# Antibody recognition of a bacterial PIN-family toxin

The target, a putative PIN-family toxin component of a bacterial toxin-antitoxin system: MKKKLKKQGNSKIVKVVIDTNVLVSGLLTPNGNSAKIISLLLNEKIKILYDNRILEEYKEVLSRDRFGFNYEYIDALIEFIKQDGIFILAEPIADRIKDENDKKFLEVARSGDAKYLITGNKAHFPEEKIIVNPTGFLESL

The starting antibody Fv: VH: QVQLVQSGAEVKKPGSSVKVSCKASGYTFTRYSINWVRQAPGQGLEWMGRVDLKDGKTDYAEKFKKRVTITADKSTSTAYMELSSLRSEDTAVYYCARENKFLKELRYWGQGTLVTVSS VL: EIVLTQSPDFQSVTPKEKVTITCSANSAVNFNYWYQQKPDQSPKLWVHGLFLLFSGVPSRFSGSGSGTDFTLTINSLEAEDAATYYCHHAGNSPATFGGGTKVEIK

This is the structural model for those sequences.
Amino acid sequence: MKKKLKKQGNSKIVKVVIDTNVLVSGLLTPNGNSAKIISLLLNEKIKILYDNRILEEYKEVLSRDRFGFNYEYIDALIEFIKQDGIFILAEPIADRIKDENDKKFLEVARSGDAKYLITGNKAHFPEEKIIVNPTGFLESL
Amino acid sequence: QVQLVQSGAEVKKPGSSVKVSCKASGYTFTRYSINWVRQAPGQGLEWMGRVDLKDGKTDYAEKFKKRVTITADKSTSTAYMELSSLRSEDTAVYYCARENKFLKELRYWGQGTLVTVSS
Amino acid sequence: EIVLTQSPDFQSVTPKEKVTITCSANSAVNFNYWYQQKPDQSPKLWVHGLFLLFSGVPSRFSGSGSGTDFTLTINSLEAEDAATYYCHHAGNSPATFGGGTKVEIK
Repeated sequence: MKKKLKKQGNSKIVKVVIDTNVLVSGLLTPNGNSAKIISLLLNEKIKILYDNRILEEYKEVLSRDRFGFNYEYIDALIEFIKQDGIFILAEPIADRIKDENDKKFLEVARSGDAKYLITGNKAHFPEEKIIVNPTGFLESL
Repeated sequence: QVQLVQSGAEVKKPGSSVKVSCKASGYTFTRYSINWVRQAPGQGLEWMGRVDLKDGKTDYAEKFKKRVTITADKSTSTAYMELSSLRSEDTAVYYCARENKFLKELRYWGQGTLVTVSS
Repeated sequence: EIVLTQSPDFQSVTPKEKVTITCSANSAVNFNYWYQQKPDQSPKLWVHGLFLLFSGVPSRFSGSGSGTDFTLTINSLEAEDAATYYCHHAGNSPATFGGGTKVEIK
């Protein structure tokens, strides 16, 4: 039986919000840090928080012809997220952020009490401890 | 950690049956299918069948359909593969493997069980 | 039933050289996986059929292909890569494996 600290840390799967650019980077660069995060997700080591706006962005961006991703793989990834992830009814935020399209990730992260929002573009978000890049997330494990 | 632990090696005579067990731990047993795959000495991997642990539905390769029965005991989180009417060509290592969701890849494998059929 | 045909059956390759393994299906498959198996060990899921490598798989491995034809490549063979590699399709019943490709160090 492990120590008392293990019970606190190991009984709860880390909840994250994943910016679309992390999924794109992970699929383009199989050995990169973003790819390792996708692997953690597909192996059920982390839980993804989402809402319909995030899923629609994932579908739209990952399906762009210039990436050349296999359409059926993208559909399977989206269905996995829907089945294994946690749907959040997100509340609007008043924060001004550089790209208004990125608000949905922060809204879901705050409303769902995510431990991290993982993004390749930290500068697009307010300075908060939960906002990490892929390298920072992996180092937190 | 997901772990699949199989029963030990067996020596059987032609015409008899063998029942190999596969004890699962580290995940919710009823949410995933267990597959059985065998490998004769020096040969490739051969899929035998699977059981969906949620509803007990089985699906068998045509080659084994008349001789294989795959079952599970939810209370012990254990899957079983029984192969009847054994022949010498059934000598093989028998693996259990768990499917992952949606992609159905066989991510987690048992250690294998050698079954030797000889007179 | 999906039939997977691997080629070649066997390769003996000088260290640091490229290894190419092919898998052809008799009809289109959406997903194809590669498993690595070393002697006296269980198979390990090695390459996800859509180029995503699993944790612990060296970057010298890559997968490619779609439809009926898939390729596993080791761009600079290391001694630890000596193993048998299997392609696999699990989407439809029955699930099937290719016949395997044994890779040895020359």

The site was largely helical. One stretch of the target presented A35, I38, S39 and L42, followed by loop residues N43 and E44. Another presented Y73, A76 and F80 between the acidic E72 and D84.

All structures and binding changes described here were computed, and none was measured experimentally. Residues are numbered sequentially along each chain. Each substitution was made on the incumbent, the best design up to that point.

## 1. Light-chain L53R

Predicted binding was unchanged by L53R in CDR-L2. The leucine had only grazed target N31, whereas arginine packed against it and hydrogen-bonded to both N31 and the backbone of target P30. The added polar contacts brought no net benefit, and leucine stayed.

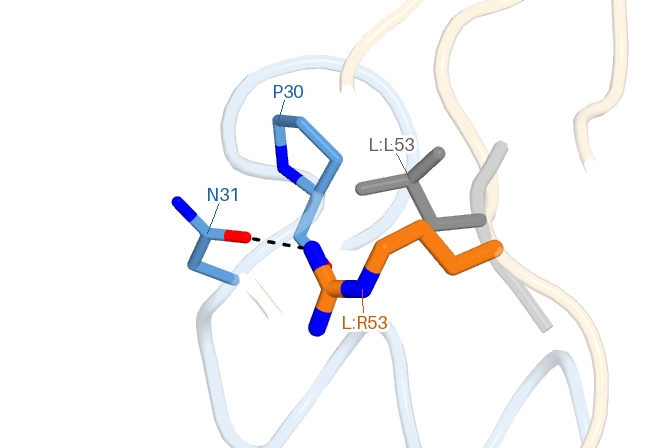
Light-chain L53R beside target P30 and N31, with the old side chain gray, the new one orange and target residues blue. Only one of the repeated predictions is pictured each time, with dashes for its possible hydrogen bonds; only those that persist from model to model count as bonds in the text.

## 2. Light-chain N30Y

N30Y, in CDR-L1, left the modelled interaction about as strong as before. Tyrosine still rested against target E72 but lacked the asparagine's hydrogen bond to it, suggesting that this bond was dispensable. The incumbent stood.

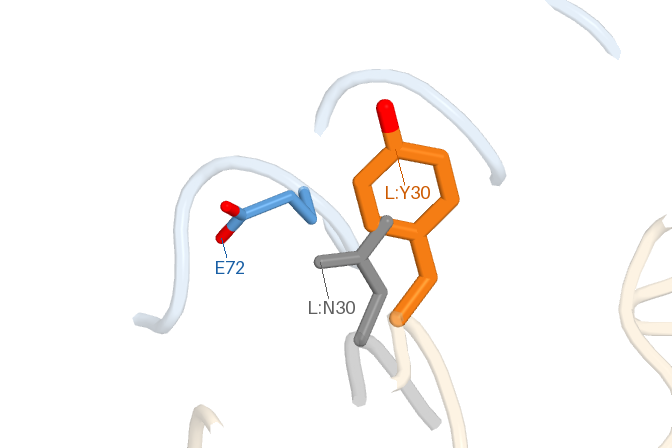
Light-chain N30Y beside target E72.

## 3. Light-chain F31N

With F31N in CDR-L1, the antibody was predicted to bind worse. Phenylalanine had lain against target Y73 and A76, and with asparagine the complex could not be modelled reliably. A small amide was probably a poor replacement for a ring on this nonpolar surface. Phenylalanine was retained.

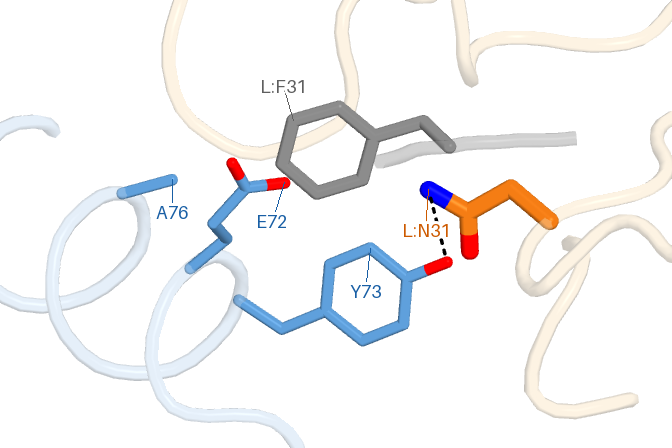
Light-chain F31N near target E72, Y73 and A76.

## 4. Heavy-chain E99Q

The predicted effect of E99Q in CDR-H3 was neutral. Neither glutamate nor glutamine touched the target consistently, so removing the charge apparently mattered little. The substitution was dropped.

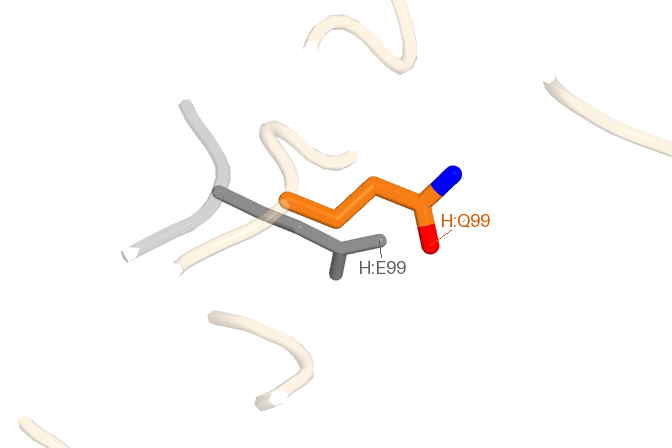
Heavy-chain E99Q, with no target residue close enough to draw.

## 5. Light-chain H48K

The framework substitution H48K made no appreciable difference to predicted binding. Neither side chain held a steady target contact, but the antibody shifted. Light-chain F51 took over from L50 against target Y73, while heavy-chain F102 left target F80 and light-chain L52 left target A35. Histidine remained.

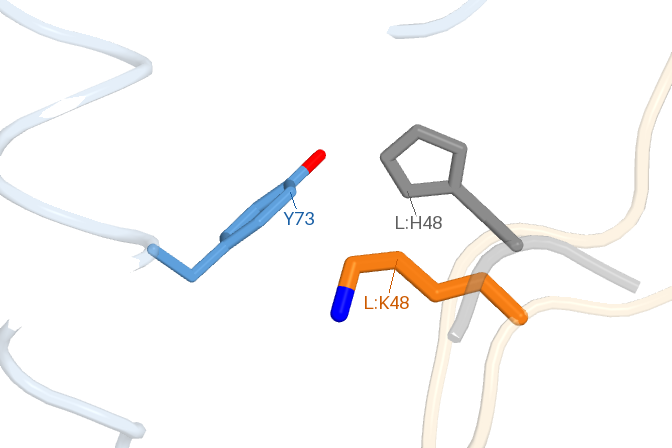
Light-chain H48K near target Y73.

## 6. Heavy-chain K104R

Modelled binding stayed level with K104R in CDR-H3. The exchange preserved a positive charge, and neither residue engaged the target steadily. Lysine was kept.

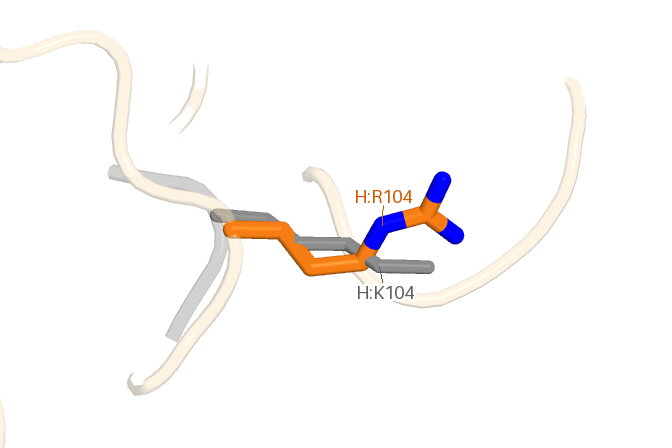
Heavy-chain K104R, with no target residue within drawing range.

## 7. Light-chain L50T

L50T, in CDR-L2, was predicted to bind about as well as the incumbent. The shorter threonine gave up leucine's packing on target Y73. Meanwhile heavy-chain L103 reached target A76 and heavy-chain R107 bonded to the backbone of target N43, perhaps compensating. Threonine was not adopted.

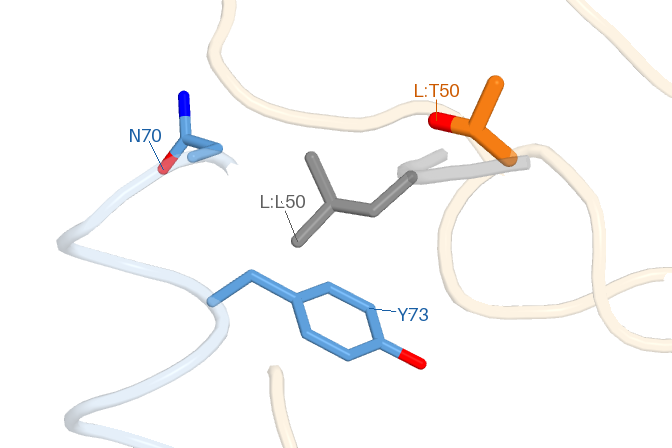
Light-chain L50T near target N70 and Y73.

## 8. Heavy-chain L103E

Predicted binding was reduced by L103E in CDR-H3. Leucine had packed against target Y73, while glutamate yielded no dependable arrangement of the complex. The likely cause was the cost of burying a carboxylate against a hydrophobic patch. Leucine stayed.

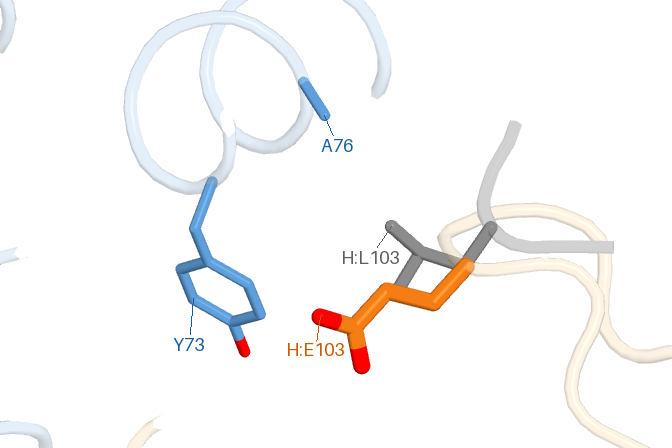
Heavy-chain L103E near target Y73 and A76.

## 9. Light-chain H48I

H48I had a neutral predicted effect. Like histidine and lysine, isoleucine made no lasting target contact from this framework position, although heavy-chain L103 gained packing on target A76. The incumbent was unaltered.

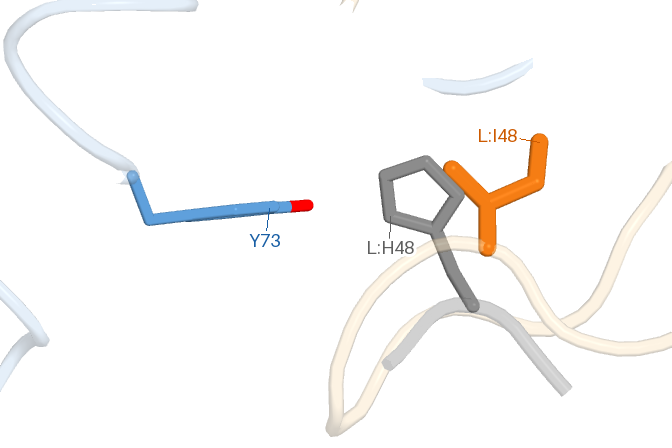
Light-chain H48I near target Y73.

## 10. Heavy-chain Y32R

The modelled interaction got stronger with Y32R in CDR-H1. Tyrosine had hydrogen-bonded to target E44, whereas arginine formed salt bridges with both E44 and target D84. A long, positive side chain plausibly suited this acidic pair.

The antibody also shifted: heavy-chain N100 and L103 replaced F102 against target F80, and L103 reached target A76. This design became the incumbent.

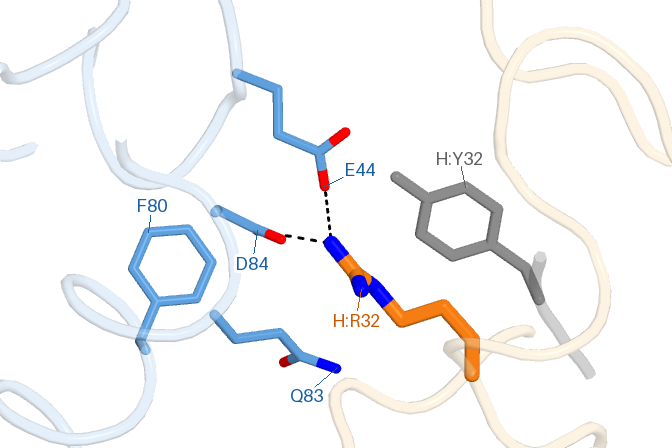
Heavy-chain Y32R among target E44, F80, Q83 and D84.

## 11. Heavy-chain R107N

R107N, in CDR-H3, had a large positive predicted effect. Arginine had packed on target L42 and N43, hydrogen-bonding to N43 and the L42 backbone. Asparagine kept only a bond to N43, so its own contacts did not explain the gain.

The smaller residue may have let its neighbors settle better. Heavy-chain L103 exchanged target F80 for L42, heavy-chain F102 returned to F80, and light-chain H48 bonded to target S39, although light-chain N30 and F31 lost some packing. R107N was carried forward.

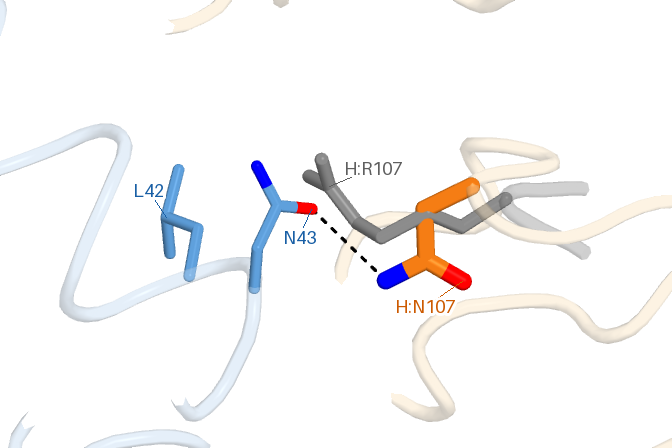
Heavy-chain R107N beside target L42 and N43.

## 12. Light-chain Y33Q

Y33Q, in CDR-L1, left predicted binding essentially unchanged. Tyrosine had merely brushed target Y73 and glutamine made no steady contact, so there was apparently little to lose. Tyrosine remained.

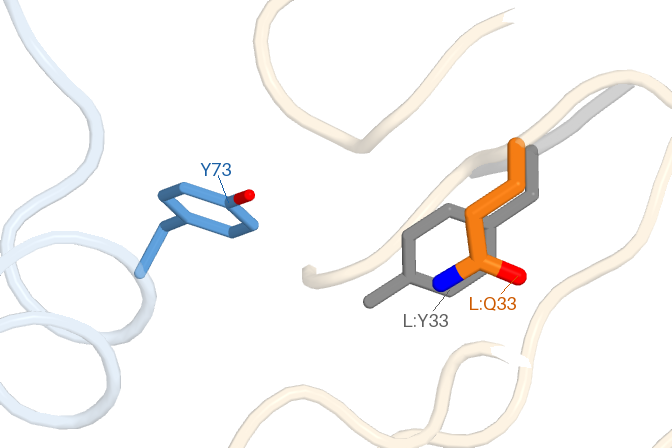
Light-chain Y33Q near target Y73.

## 13. Light-chain N30R

With N30R, the modelled interaction was neither stronger nor weaker. Asparagine by now hydrogen-bonded to target N70 and E72. Arginine made a salt bridge with E72 and bonded to N70 through its own backbone. Together with the tyrosine result, this suggested a tolerant position. Asparagine was kept.

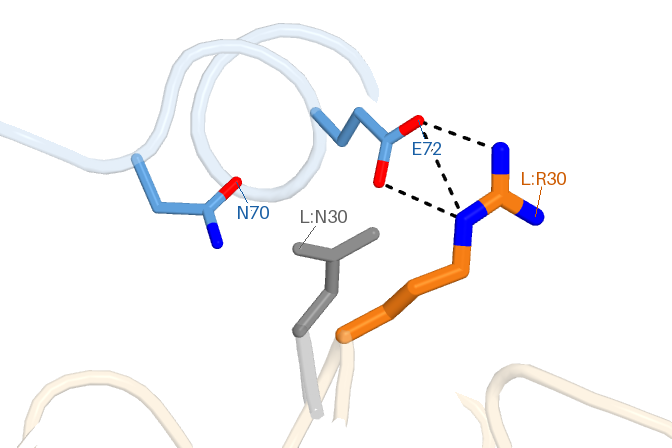
Light-chain N30R beside target N70 and E72.

## 14. Light-chain L52I

The design carrying L52I in CDR-L2 was predicted to bind better. Leucine had packed on target L27, P30, A35 and I38, and isoleucine kept all but P30. Elsewhere, heavy-chain L103 gained target L77 and F80. Branching nearer the backbone may have seated the antibody better, though the local contacts alone showed no advantage. L52I joined the incumbent.

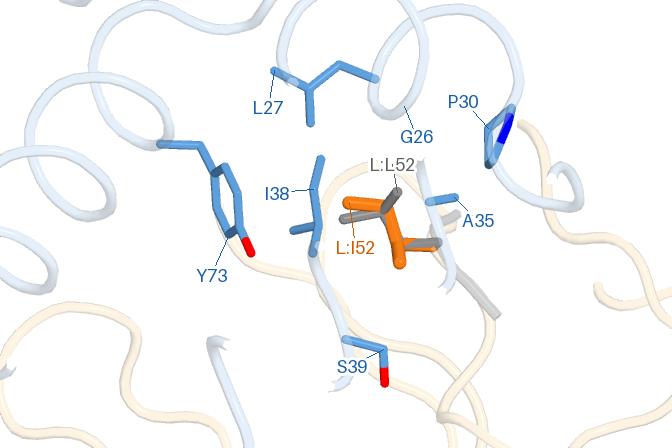
Light-chain L52I among target G26, L27, P30, A35, I38, S39 and Y73.

## 15. Heavy-chain Y108F

Predicted binding held steady with Y108F in CDR-H3. Removing the hydroxyl removed a hydrogen bond to the backbone of target N43, leaving the ring in only glancing contact. That bond seemed to contribute little, and the incumbent stood.

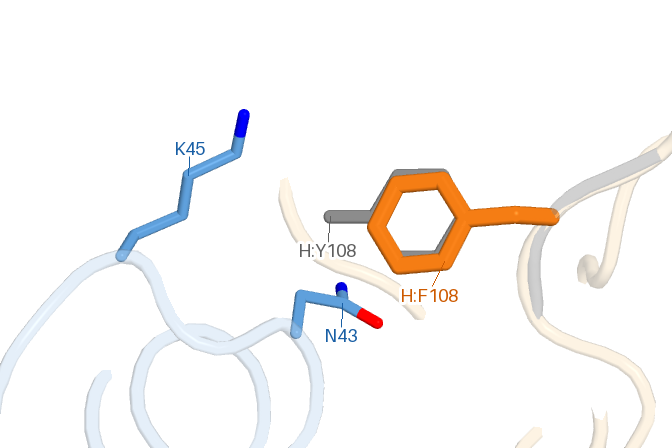
Heavy-chain Y108F near target N43 and K45.

## 16. Light-chain F54N

F54N, in CDR-L2, improved predicted binding. Phenylalanine had packed against target N43, whereas asparagine hydrogen-bonded to both N43 and target S39. Light-chain S55 also bonded to S39, while light-chain N30 lost its bond to target E72. An amide, able to donate and accept hydrogen bonds, probably matched this polar patch better than a ring. The substitution was kept.

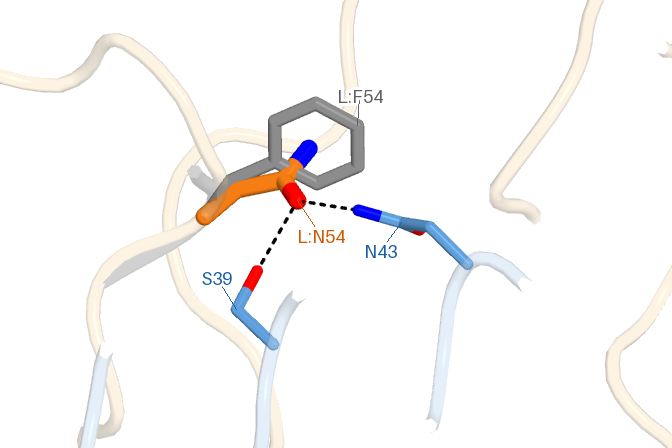
Light-chain F54N beside target S39 and N43.

## 17. Heavy-chain N100L

For N100L in CDR-H3, the predicted effect was negligible. Both residues packed on target F80, but leucine traded a hydrogen bond to the backbone of target L42 for packing against that residue. The exchange appeared roughly even, and asparagine stayed.

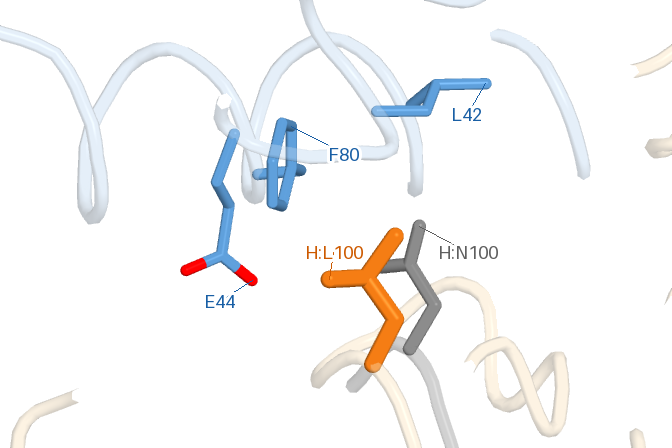
Heavy-chain N100L near target L42, E44 and F80.

## The resulting antibody

The best design combined heavy-chain Y32R + R107N with light-chain L52I + F54N. Its interface was modelled confidently, and it was predicted to bind far better than the starting antibody.

Its sequence: VH: QVQLVQSGAEVKKPGSSVKVSCKASGYTFTRRSINWVRQAPGQGLEWMGRVDLKDGKTDYAEKFKKRVTITADKSTSTAYMELSSLRSEDTAVYYCARENKFLKELNYWGQGTLVTVSS VL: EIVLTQSPDFQSVTPKEKVTITCSANSAVNFNYWYQQKPDQSPKLWVHGLFILNSGVPSRFSGSGSGTDFTLTINSLEAEDAATYYCHHAGNSPATFGGGTKVEIK

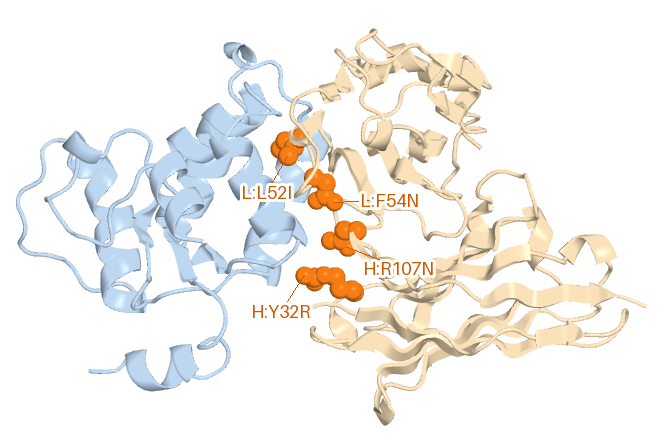
The final complex, with the target pale blue, the antibody pale orange and the side chains that differ from the start as orange spheres.

## What the target asks of a binder

The predictions favored a hydrophobic center. Heavy-chain L103 lay against target L42, Y73, A76, L77 and F80, with light-chain F31 alongside on Y73 and A76. Glutamate in place of that leucine and asparagine in place of that phenylalanine were the substitutions to avoid. Over target L27, A35 and I38, isoleucine was preferred to leucine at light-chain 52.

Around this center, the models favored specific polar partners: arginine at heavy-chain 32 for target E44 and D84, asparagine at light-chain 54 for target S39 and N43, and compact asparagine rather than arginine at heavy-chain 107, beside target L42 and N43.

Additional contacts alone did not ensure better predicted binding. Arginine at light-chain 30 or 53 added polar interactions without benefit, and substitutions at positions with no steady target contact were neutral.